Biochemist: The target is an SRPBCC domain-containing protein from Bacteroidota, and the binder is a 66-residue minibinder.
Target sequence: MKKSDPPISVSIITQAPKAFIWKALTDLDTMKAWYFSNIDQFKAEVGSKSSFLVENEGRQFTHTWEVIEVTQEASITYTWNYPEYPGFAEVSFNITVIDEHTNKVTVSLVVLEDYPQDIPEFKRESCIGGWEYFMGRLNSFLNAQTT
Starting binder sequence: EKEEKLKEFLDLFESELEAIERAIERFAKNPNPDEEDLKSLLSFLSWALKQMIKDFERIEAFFFSN

Predicted structure:
């Protein structure tokens, strides 16, 4: 993933209310159900930090987050980096009203500093796959709560 | 209650398969893939399949925990 690449963006459409979507994006126990089960801590407050390890294919990825923007029931942005590697990004979740009963949830990842080009997990296509996977799980989680 | 849990699992499983299918389709559409493109796909598939196995283990425990 490179700073020169366009942002990665993945959207889902849901009939879940904004308050429900917001809880899924910001409540630690709920995030552990669809997102990462081992998130150590999370608060939807600017300056809140998270740090948790994911291992894949013999490589370690200590996810390091800091919340930098919060707009209640509308958007949250946090930084995304790993101490094991160079690279730095911002990830935003945005809730957009489509109509009276329908909302769109979009995750956007913007690379601010290039990631290593020789690590498979940091290739753009792998990252897109990962976000599509997570957003599919979020959509399933939201549907289970509304049906 | 068992019918509800099965429906939730099947919906989750279908969404996971769709993400895998999209990743494979993007790789197949690459006209000149290199070794790093293949490693990237395999790395994602390996990770996703491990998560899906965990999901299966949870549903098995629910249905077969008598």
């Amino acid at each position: 993933m490179k700073k020169s690449d366009p942002p990665i963006s993945v959207s889902i459409i849901t009939q879940a209310p904004k308050a429900f979507i917001w809880k899924a994006l910001t409540d630690l126990d709920t995030m552990k159900a669809w997102y990462f089960s081992n998130i150590d801590q999370f608060k939807a407050e600017v300056g809140s930090k998270s740090s948790f390890l994911v291992e894949n294919e013999g490589r370690q990825f200590t996810h390091t987050w800091e919340v930098i923007e919060v707009t209640q029931e509308a958007s949250i942005t946090y930084t995304w980096n790993y101490p094991e590697y160079p690279g730095f990004a911002e990830v935003s979740f945005n809730i957009t009203v489509i109509d009276e009963h329908t909302n769109k949830v979009t995750v956007s990842l913007v690379v601010l500093e290039d990631y290593p080009q020789d690590i498979p997990e940091f290739k753009r296509e792998s990252c897109i796959g990962g976000w599509e996977y997570f957003m599919g799980r979020l959509n399933s989680f939201l549907n289970a709560q509304t049906t | 209650e068992k019918e509800e849990k099965l429906k939730e699992f099947l919906d989750l499983f279908e969404s996971e398969l769709e993400a895998i299918e999209r990743a494979i389709e993007r790789f197949a559409k690459n006209p000149n893939p290199d070794e790093e493109d293949l490693k990237s796909l395999l790395s994602f598939l390996s990770w996703a399949l491990k998560q899906m196995i965990k999901d299966f283990e949870r549903i098995e425990a629910f249905f077969f925990s008598n």
Every structure and outcome we discuss comes from a structure prediction model, and no experiment has tested any of it. Take D11Y/M52P first, with D11 on the binder's helix 1 and M52 on helix 2. What happens?

Structural biologist: Computed binding goes down by a large margin, and the model no longer settles on a clear way to dock the binder. In the starting design, D11 only just reaches the target's S140, and M52 only just reaches its Y133, so little contact was at stake. Proline disrupts helices, so M52P may be the problem, but the two mutations aren't separated. The starting sequence stays the parent.

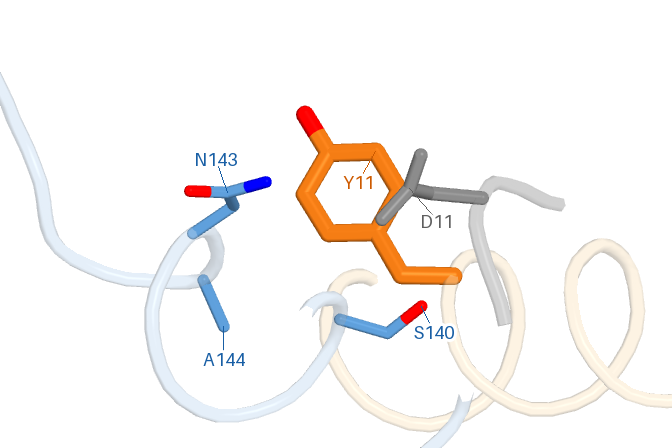
Close-up of D11Y near target residues S140, N143 and A144, with the old side chain gray, the new one orange and the target blue. Each close-up shows one of several predicted models, with close polar atoms joined by dashes; only those that persist from model to model count as bonds in the text.

Biochemist: Next is P33A/S43A. P33 is in the loop between the helices, and S43 is on helix 2, facing the target's N56 and E121. Does losing the serine hydroxyl matter?

Structural biologist: Computed binding goes up a great deal. S43 hydrogen-bonds to N56 and E121. A43 instead bonds to N56 through its own backbone and lies against E121, while the binder's S46 now also packs on E57. Perhaps the small, nonpolar alanine lets the helix sit closer. Residue 33 has no steady target contact before or after, so its share is unknown. Both mutations are carried into the new parent sequence.

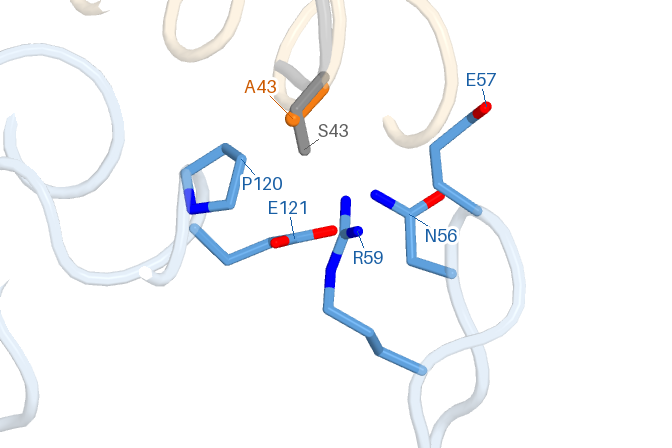
Close-up of S43A with target residues N56, E57, R59, P120 and E121.

Biochemist: Now E36D/S40A, both on helix 2. E36 sits near the target's K123, and S40 lies by P120 and K123.

Structural biologist: This variant falls far below the parent sequence in computed binding, and the binder docks differently. S40's side chain had hydrogen-bonded to the backbone of P120. In the new pose, A40 rests on Q145 and D36 is loosely near T146. The contacts show the shift without revealing which mutation causes it. Neither is kept.

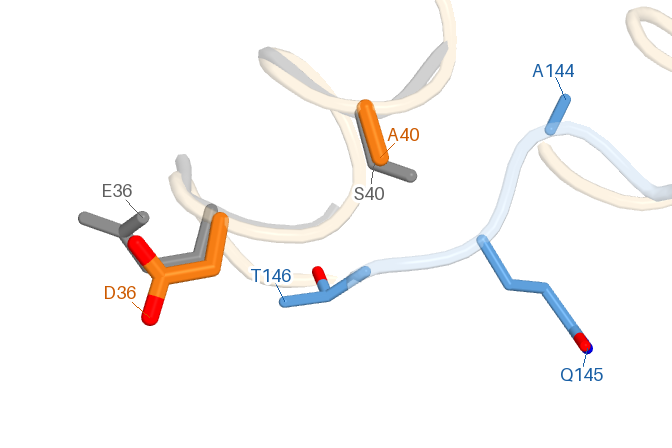
Close-up of S40A and E36D, the old binder laid onto the new pose, with target residues A144, Q145 and T146.

Biochemist: What about E36F/D55Y? That puts an aromatic ring at each of two acidic positions on helix 2, and D55 pairs with the target's R137.

Structural biologist: Down again, and by a lot, in computed binding. Yet F36 gains packing on D118, I119, P120 and K123, and Y55 still hydrogen-bonds to R137 and packs on it. What disappears is charge pairing: D55's salt bridge with R137, and the one between the binder's R26 and the target's E125. Those losses may outweigh the new packing. The parent sequence is unchanged.

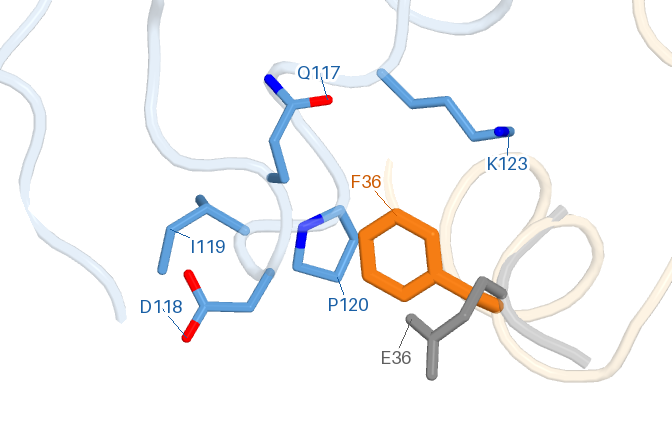
Close-up of E36F with target residues Q117, D118, I119, P120 and K123.

Biochemist: A gentler pair, then: A19V/D55E. A19 is on helix 1, against the target's E132 and Y133.

Structural biologist: Computed binding stays about level, so the parent sequence stands. V19 packs on the same two residues, and E55 keeps the salt bridge with R137, as expected when one acid replaces another. Around them, R22 gains a salt bridge with E132, while S15 loses its contacts with G136 and S140, and F44 loses Y133.

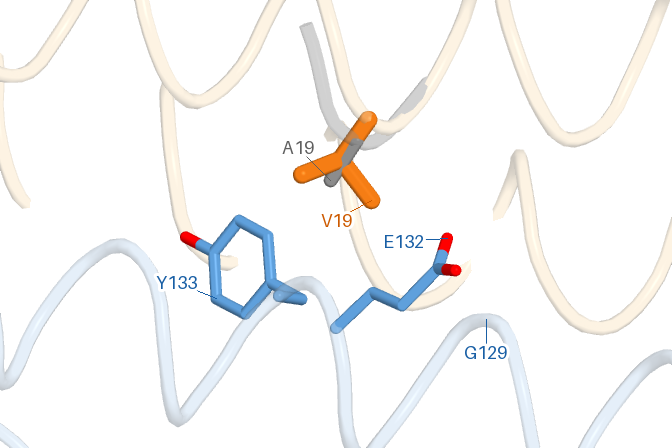
Close-up of A19V with target residues G129, E132 and Y133.

Biochemist: Four at once: E8D/S40A/K50Y/D55E. E8 is on helix 1 by the target's A144, and the rest are on helix 2, where K50 hydrogen-bonds to N56.

Structural biologist: Computed binding goes up, plainly though not hugely. The direct contacts don't explain it. D8 has a looser hold near A144, A40 keeps only K123, Y50 has no steady contact, and E55 shows none in this model. The gains lie elsewhere: L12 and W47 form backbone hydrogen bonds to S140 and N56, and E16 packs on R137. No single mutation can be credited. All four join the parent sequence.

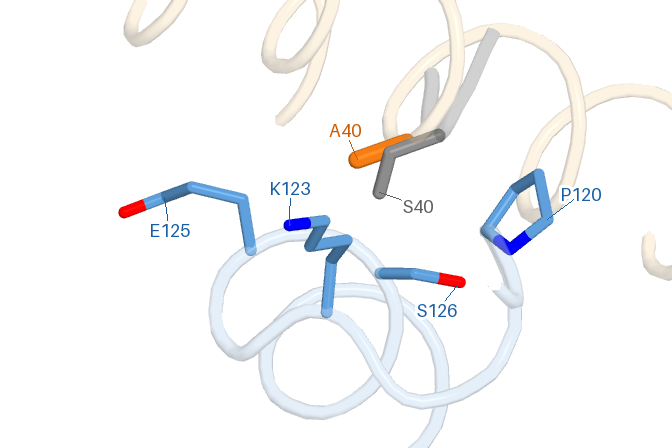
Close-up of S40A with target residues P120, K123, E125 and S126.

Biochemist: Next, D8E/E16L/K39A/A43E. On helix 1, E16 faces the target's Y133 and R137. On helix 2, K39 lies on P120, and A43 sits by N56 and E121.

Structural biologist: Computed binding drops sharply, with no clear docking pose. E16 had been hydrogen-bonded to Y133 and salt-bridged to R137, which an uncharged leucine cannot reproduce. That loss probably hurts, though A43E also brings a negative charge toward E121, and the variant can't divide the blame. All four are dropped.

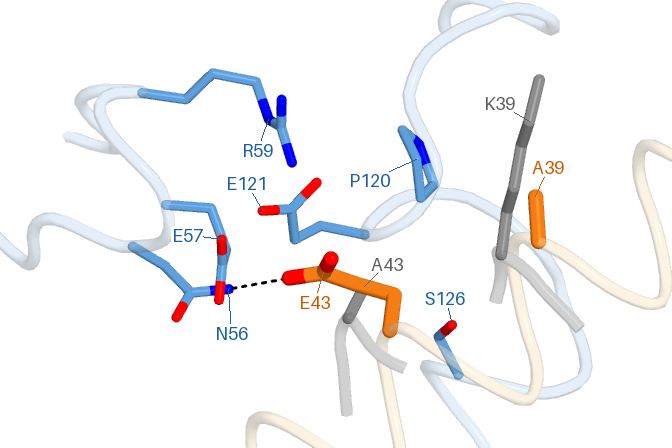
Close-up of A43E and K39A with target residues N56, E57, R59, P120, E121 and S126.

Biochemist: And D11N/R22W/E36H/F44Y? R22 on helix 1 pairs with the target's E132, and F44 on helix 2 is among S126, G129, G130 and Y133.

Structural biologist: Much worse in computed binding, again without a settled pose. Tryptophan has no positive charge to offer E132, which may be part of the trouble. F44Y adds a hydroxyl to a ring that packs on four target residues, but its separate effect is unknown, as are those of D11N and E36H. The parent sequence carries on.

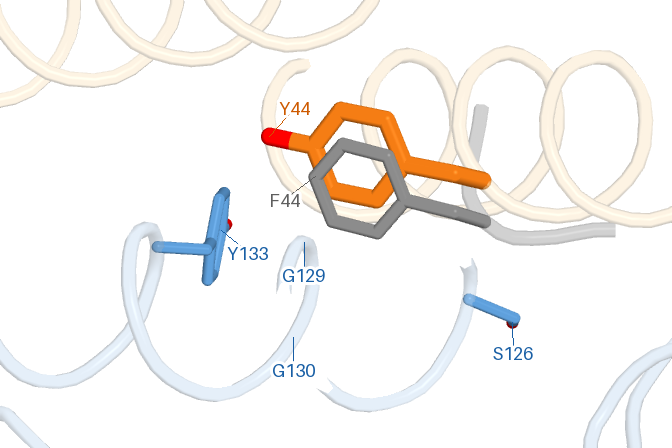
Close-up of F44Y, the variant laid onto the earlier design's pose, with target residues S126, G129, G130 and Y133.

Biochemist: Then L12E/A40Q/S46Q/M52Y. L12 is on helix 1 against the target's R137, and the other three are on helix 2.

Structural biologist: A large fall in computed binding, and the pose is lost. In the parent sequence, L12 packs on R137, A40 on K123 and M52 on Y133, while S46 hydrogen-bonds to E57. One possible reason is size, since all three helix 2 mutations put a bulkier side chain into an occupied spot. L12E could matter as much. None is kept.

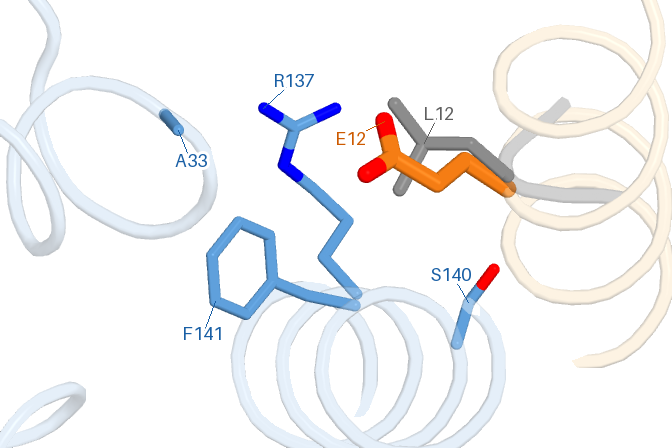
Close-up of L12E, the variant laid onto the earlier design's pose, with target residues A33, R137, S140 and F141.

Biochemist: Consider E4K/F62W, near the two ends of the binder. E4 on helix 1 and F62 on helix 2 both lack steady target contacts.

Structural biologist: Computed binding goes up, by a plain margin. K4's side chain now hydrogen-bonds to the backbone of A144, a contact that E4 did not make. That may account for some of the gain. W62 still touches nothing steadily on the target, so any effect it has isn't visible in the contacts. Both mutations enter the parent sequence.

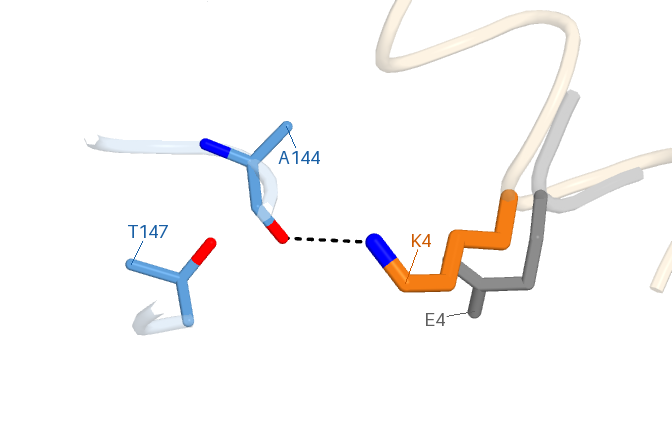
Close-up of E4K with target residues A144 and T147.

Biochemist: E36D/E55D shortens two acids on helix 2. In the current parent model, E55 is salt-bridged to the target's R137. Is the charge enough?

Structural biologist: Not here: computed binding goes down heavily and the binder moves to a different pose. D55 pairs with K23 instead of R137, and D36 leaves K123 for the neighborhood of T146. The charges are unchanged, so charge alone doesn't explain the result, and the contacts don't say which mutation drives the move. The parent sequence holds.

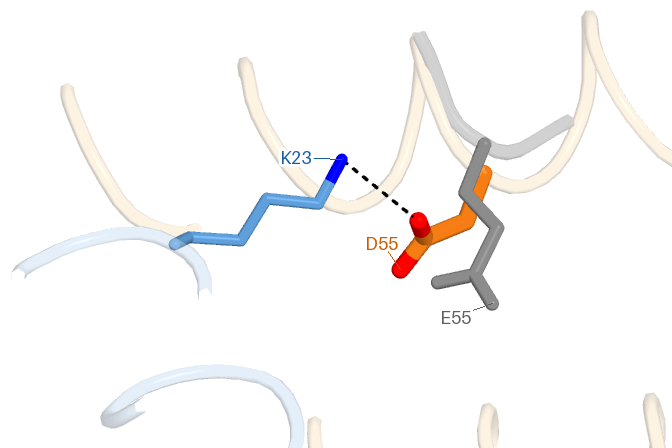
Close-up of E55D, the old binder laid onto the new pose, with target residue K23.

Biochemist: W47V/E55D keeps one of those mutations and changes W47, the helix 2 tryptophan against the target's Y133 and F134.

Structural biologist: Computed binding is far lower, though this time the pose broadly holds. D55 keeps its salt bridge with R137. V47 touches only N56, losing Y133, F134 and the backbone hydrogen bond to N56. Valine is smaller and has no aromatic ring, so it probably fills this site poorly. New contacts from K4 and Q51 don't make up for it. Neither mutation is adopted.

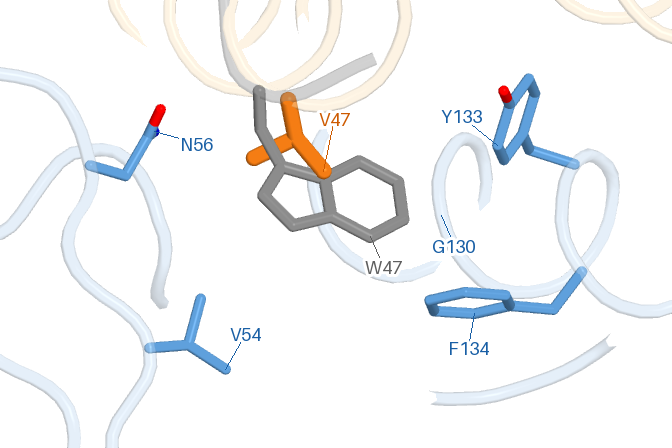
Close-up of W47V with target residues V54, N56, G130, Y133 and F134.

Biochemist: R22T/R26M removes two arginines from helix 1. R26 bridges the target's E125 and E132, and R22 is now only loosely near E132.

Structural biologist: Computed binding collapses, and no pose is settled. Neither threonine nor methionine can form a salt bridge with those glutamates, which is a likely reason. R26 has the stronger contacts of the two, but the variant doesn't test it alone. Both arginines stay.

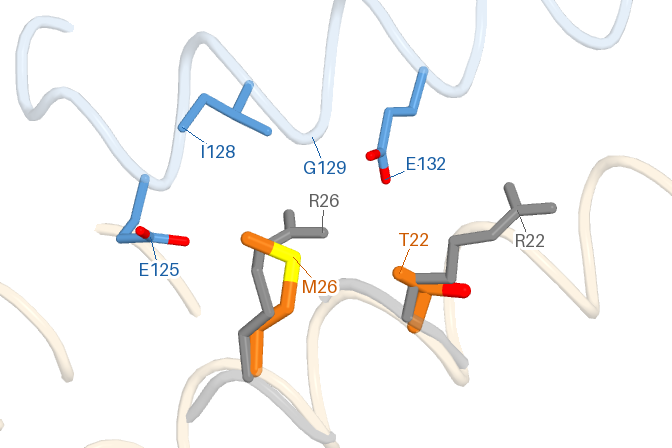
Close-up of R26M and R22T, the variant laid onto the earlier design's pose, with target residues E125, I128, G129 and E132.

Biochemist: What does E16I/A19M do, with two larger nonpolar side chains in the middle of helix 1?

Structural biologist: It lowers computed binding severely, and the docking becomes unclear. Isoleucine cannot replace E16's salt bridge with R137 or its hydrogen bond to Y133. A19M may also crowd E132 and Y133, but its part is untested. The parent sequence is kept.

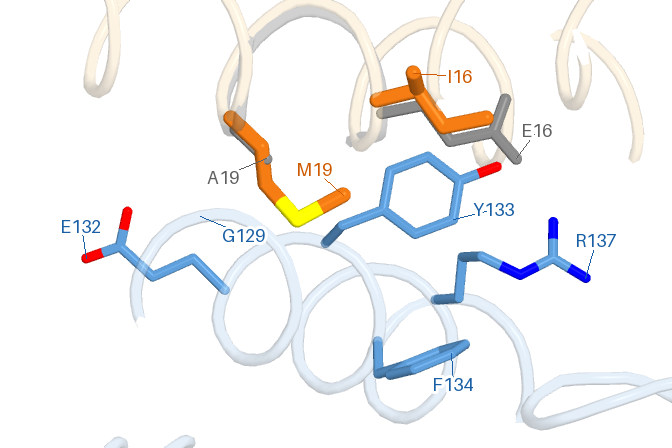
Close-up of A19M and E16I, the variant laid onto the earlier design's pose, with target residues G129, E132, Y133, F134 and R137.

Biochemist: E16Y/R22Y/A48S/M52H, then. A48 and M52 are on helix 2, both packed on the target's Y133.

Structural biologist: Another large drop in computed binding, with no dependable pose. Tyrosine is polar but carries no negative charge to pair with R137, so E16Y is a reasonable suspect. R22Y, A48S and M52H can't be cleared or blamed. All four are set aside.

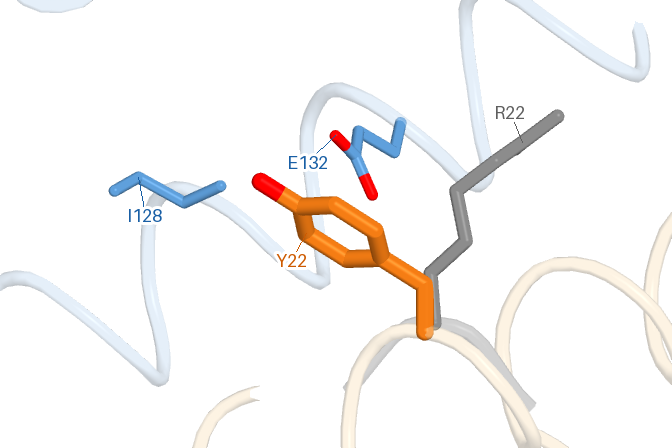
Close-up of R22Y, the variant laid onto the earlier design's pose, with target residues I128 and E132.

Biochemist: And L12I/F44L, which swaps nonpolar residues for nonpolar ones on helix 1 and helix 2?

Structural biologist: Computed binding goes down, clearly but less drastically than a lost pose would suggest. L44 packs only on G129, where F44 also reached S126, G130 and Y133. I12 packs on S140 but loses R137 and the backbone hydrogen bond. The smaller, non-aromatic leucine probably covers less of the target. New contacts from D11 to S140 and E36 to K123 don't rescue it, and the parent sequence remains.

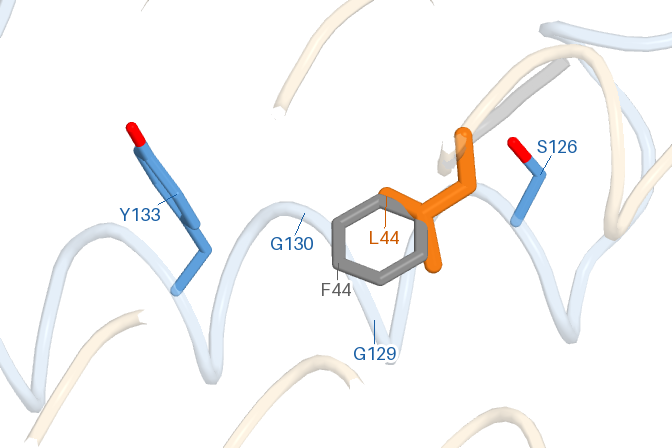
Close-up of F44L with target residues S126, G129, G130 and Y133.

Biochemist: So which sequence comes out best?

Structural biologist: The parent sequence that gained E4K/F62W, which also carries P33A, S43A, E8D, S40A, K50Y and D55E. Its computed binding is far above the starting design's.
Best binder sequence: EKEKKLKDFLDLFESELEAIERAIERFAKNPNADEEDLKALLAFLSWALYQMIKEFERIEAWFFSN

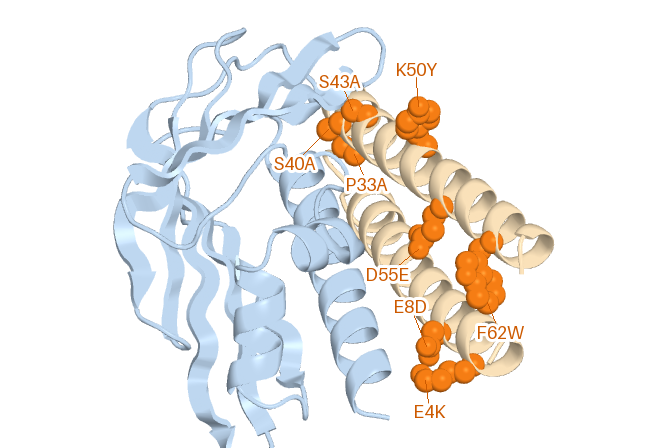
The whole final complex, with the target pale blue, the binder pale orange and the side chains that differ from the start as orange spheres.

Biochemist: What does this target want from a binder?

Structural biologist: The predictions favor nonpolar packing around Y133, framed by matched charges. On helix 2, they favor a large aromatic at 47 and phenylalanine at 44, with small residues at 43 and 48 and methionine at 52. On helix 1, they favor leucine at 12 and a small residue at 19, where valine is tolerated.

For charge, they favor glutamate at 16 facing R137, arginine at 26 facing E125 and E132, and an acid at 55 near R137. Lysine at 4 may help by reaching the backbone of A144.

Biochemist: And what should a designer avoid?

Structural biologist: Replacing E16 with an uncharged residue, removing the arginines at 22 and 26, or trimming W47 and F44. Changes at 36 are also risky, since every variant containing one fares far worse. Most of these mutations came in groups, so the advice about single positions is provisional. S40A shows why: it appears in one variant that falls sharply and in another that improves.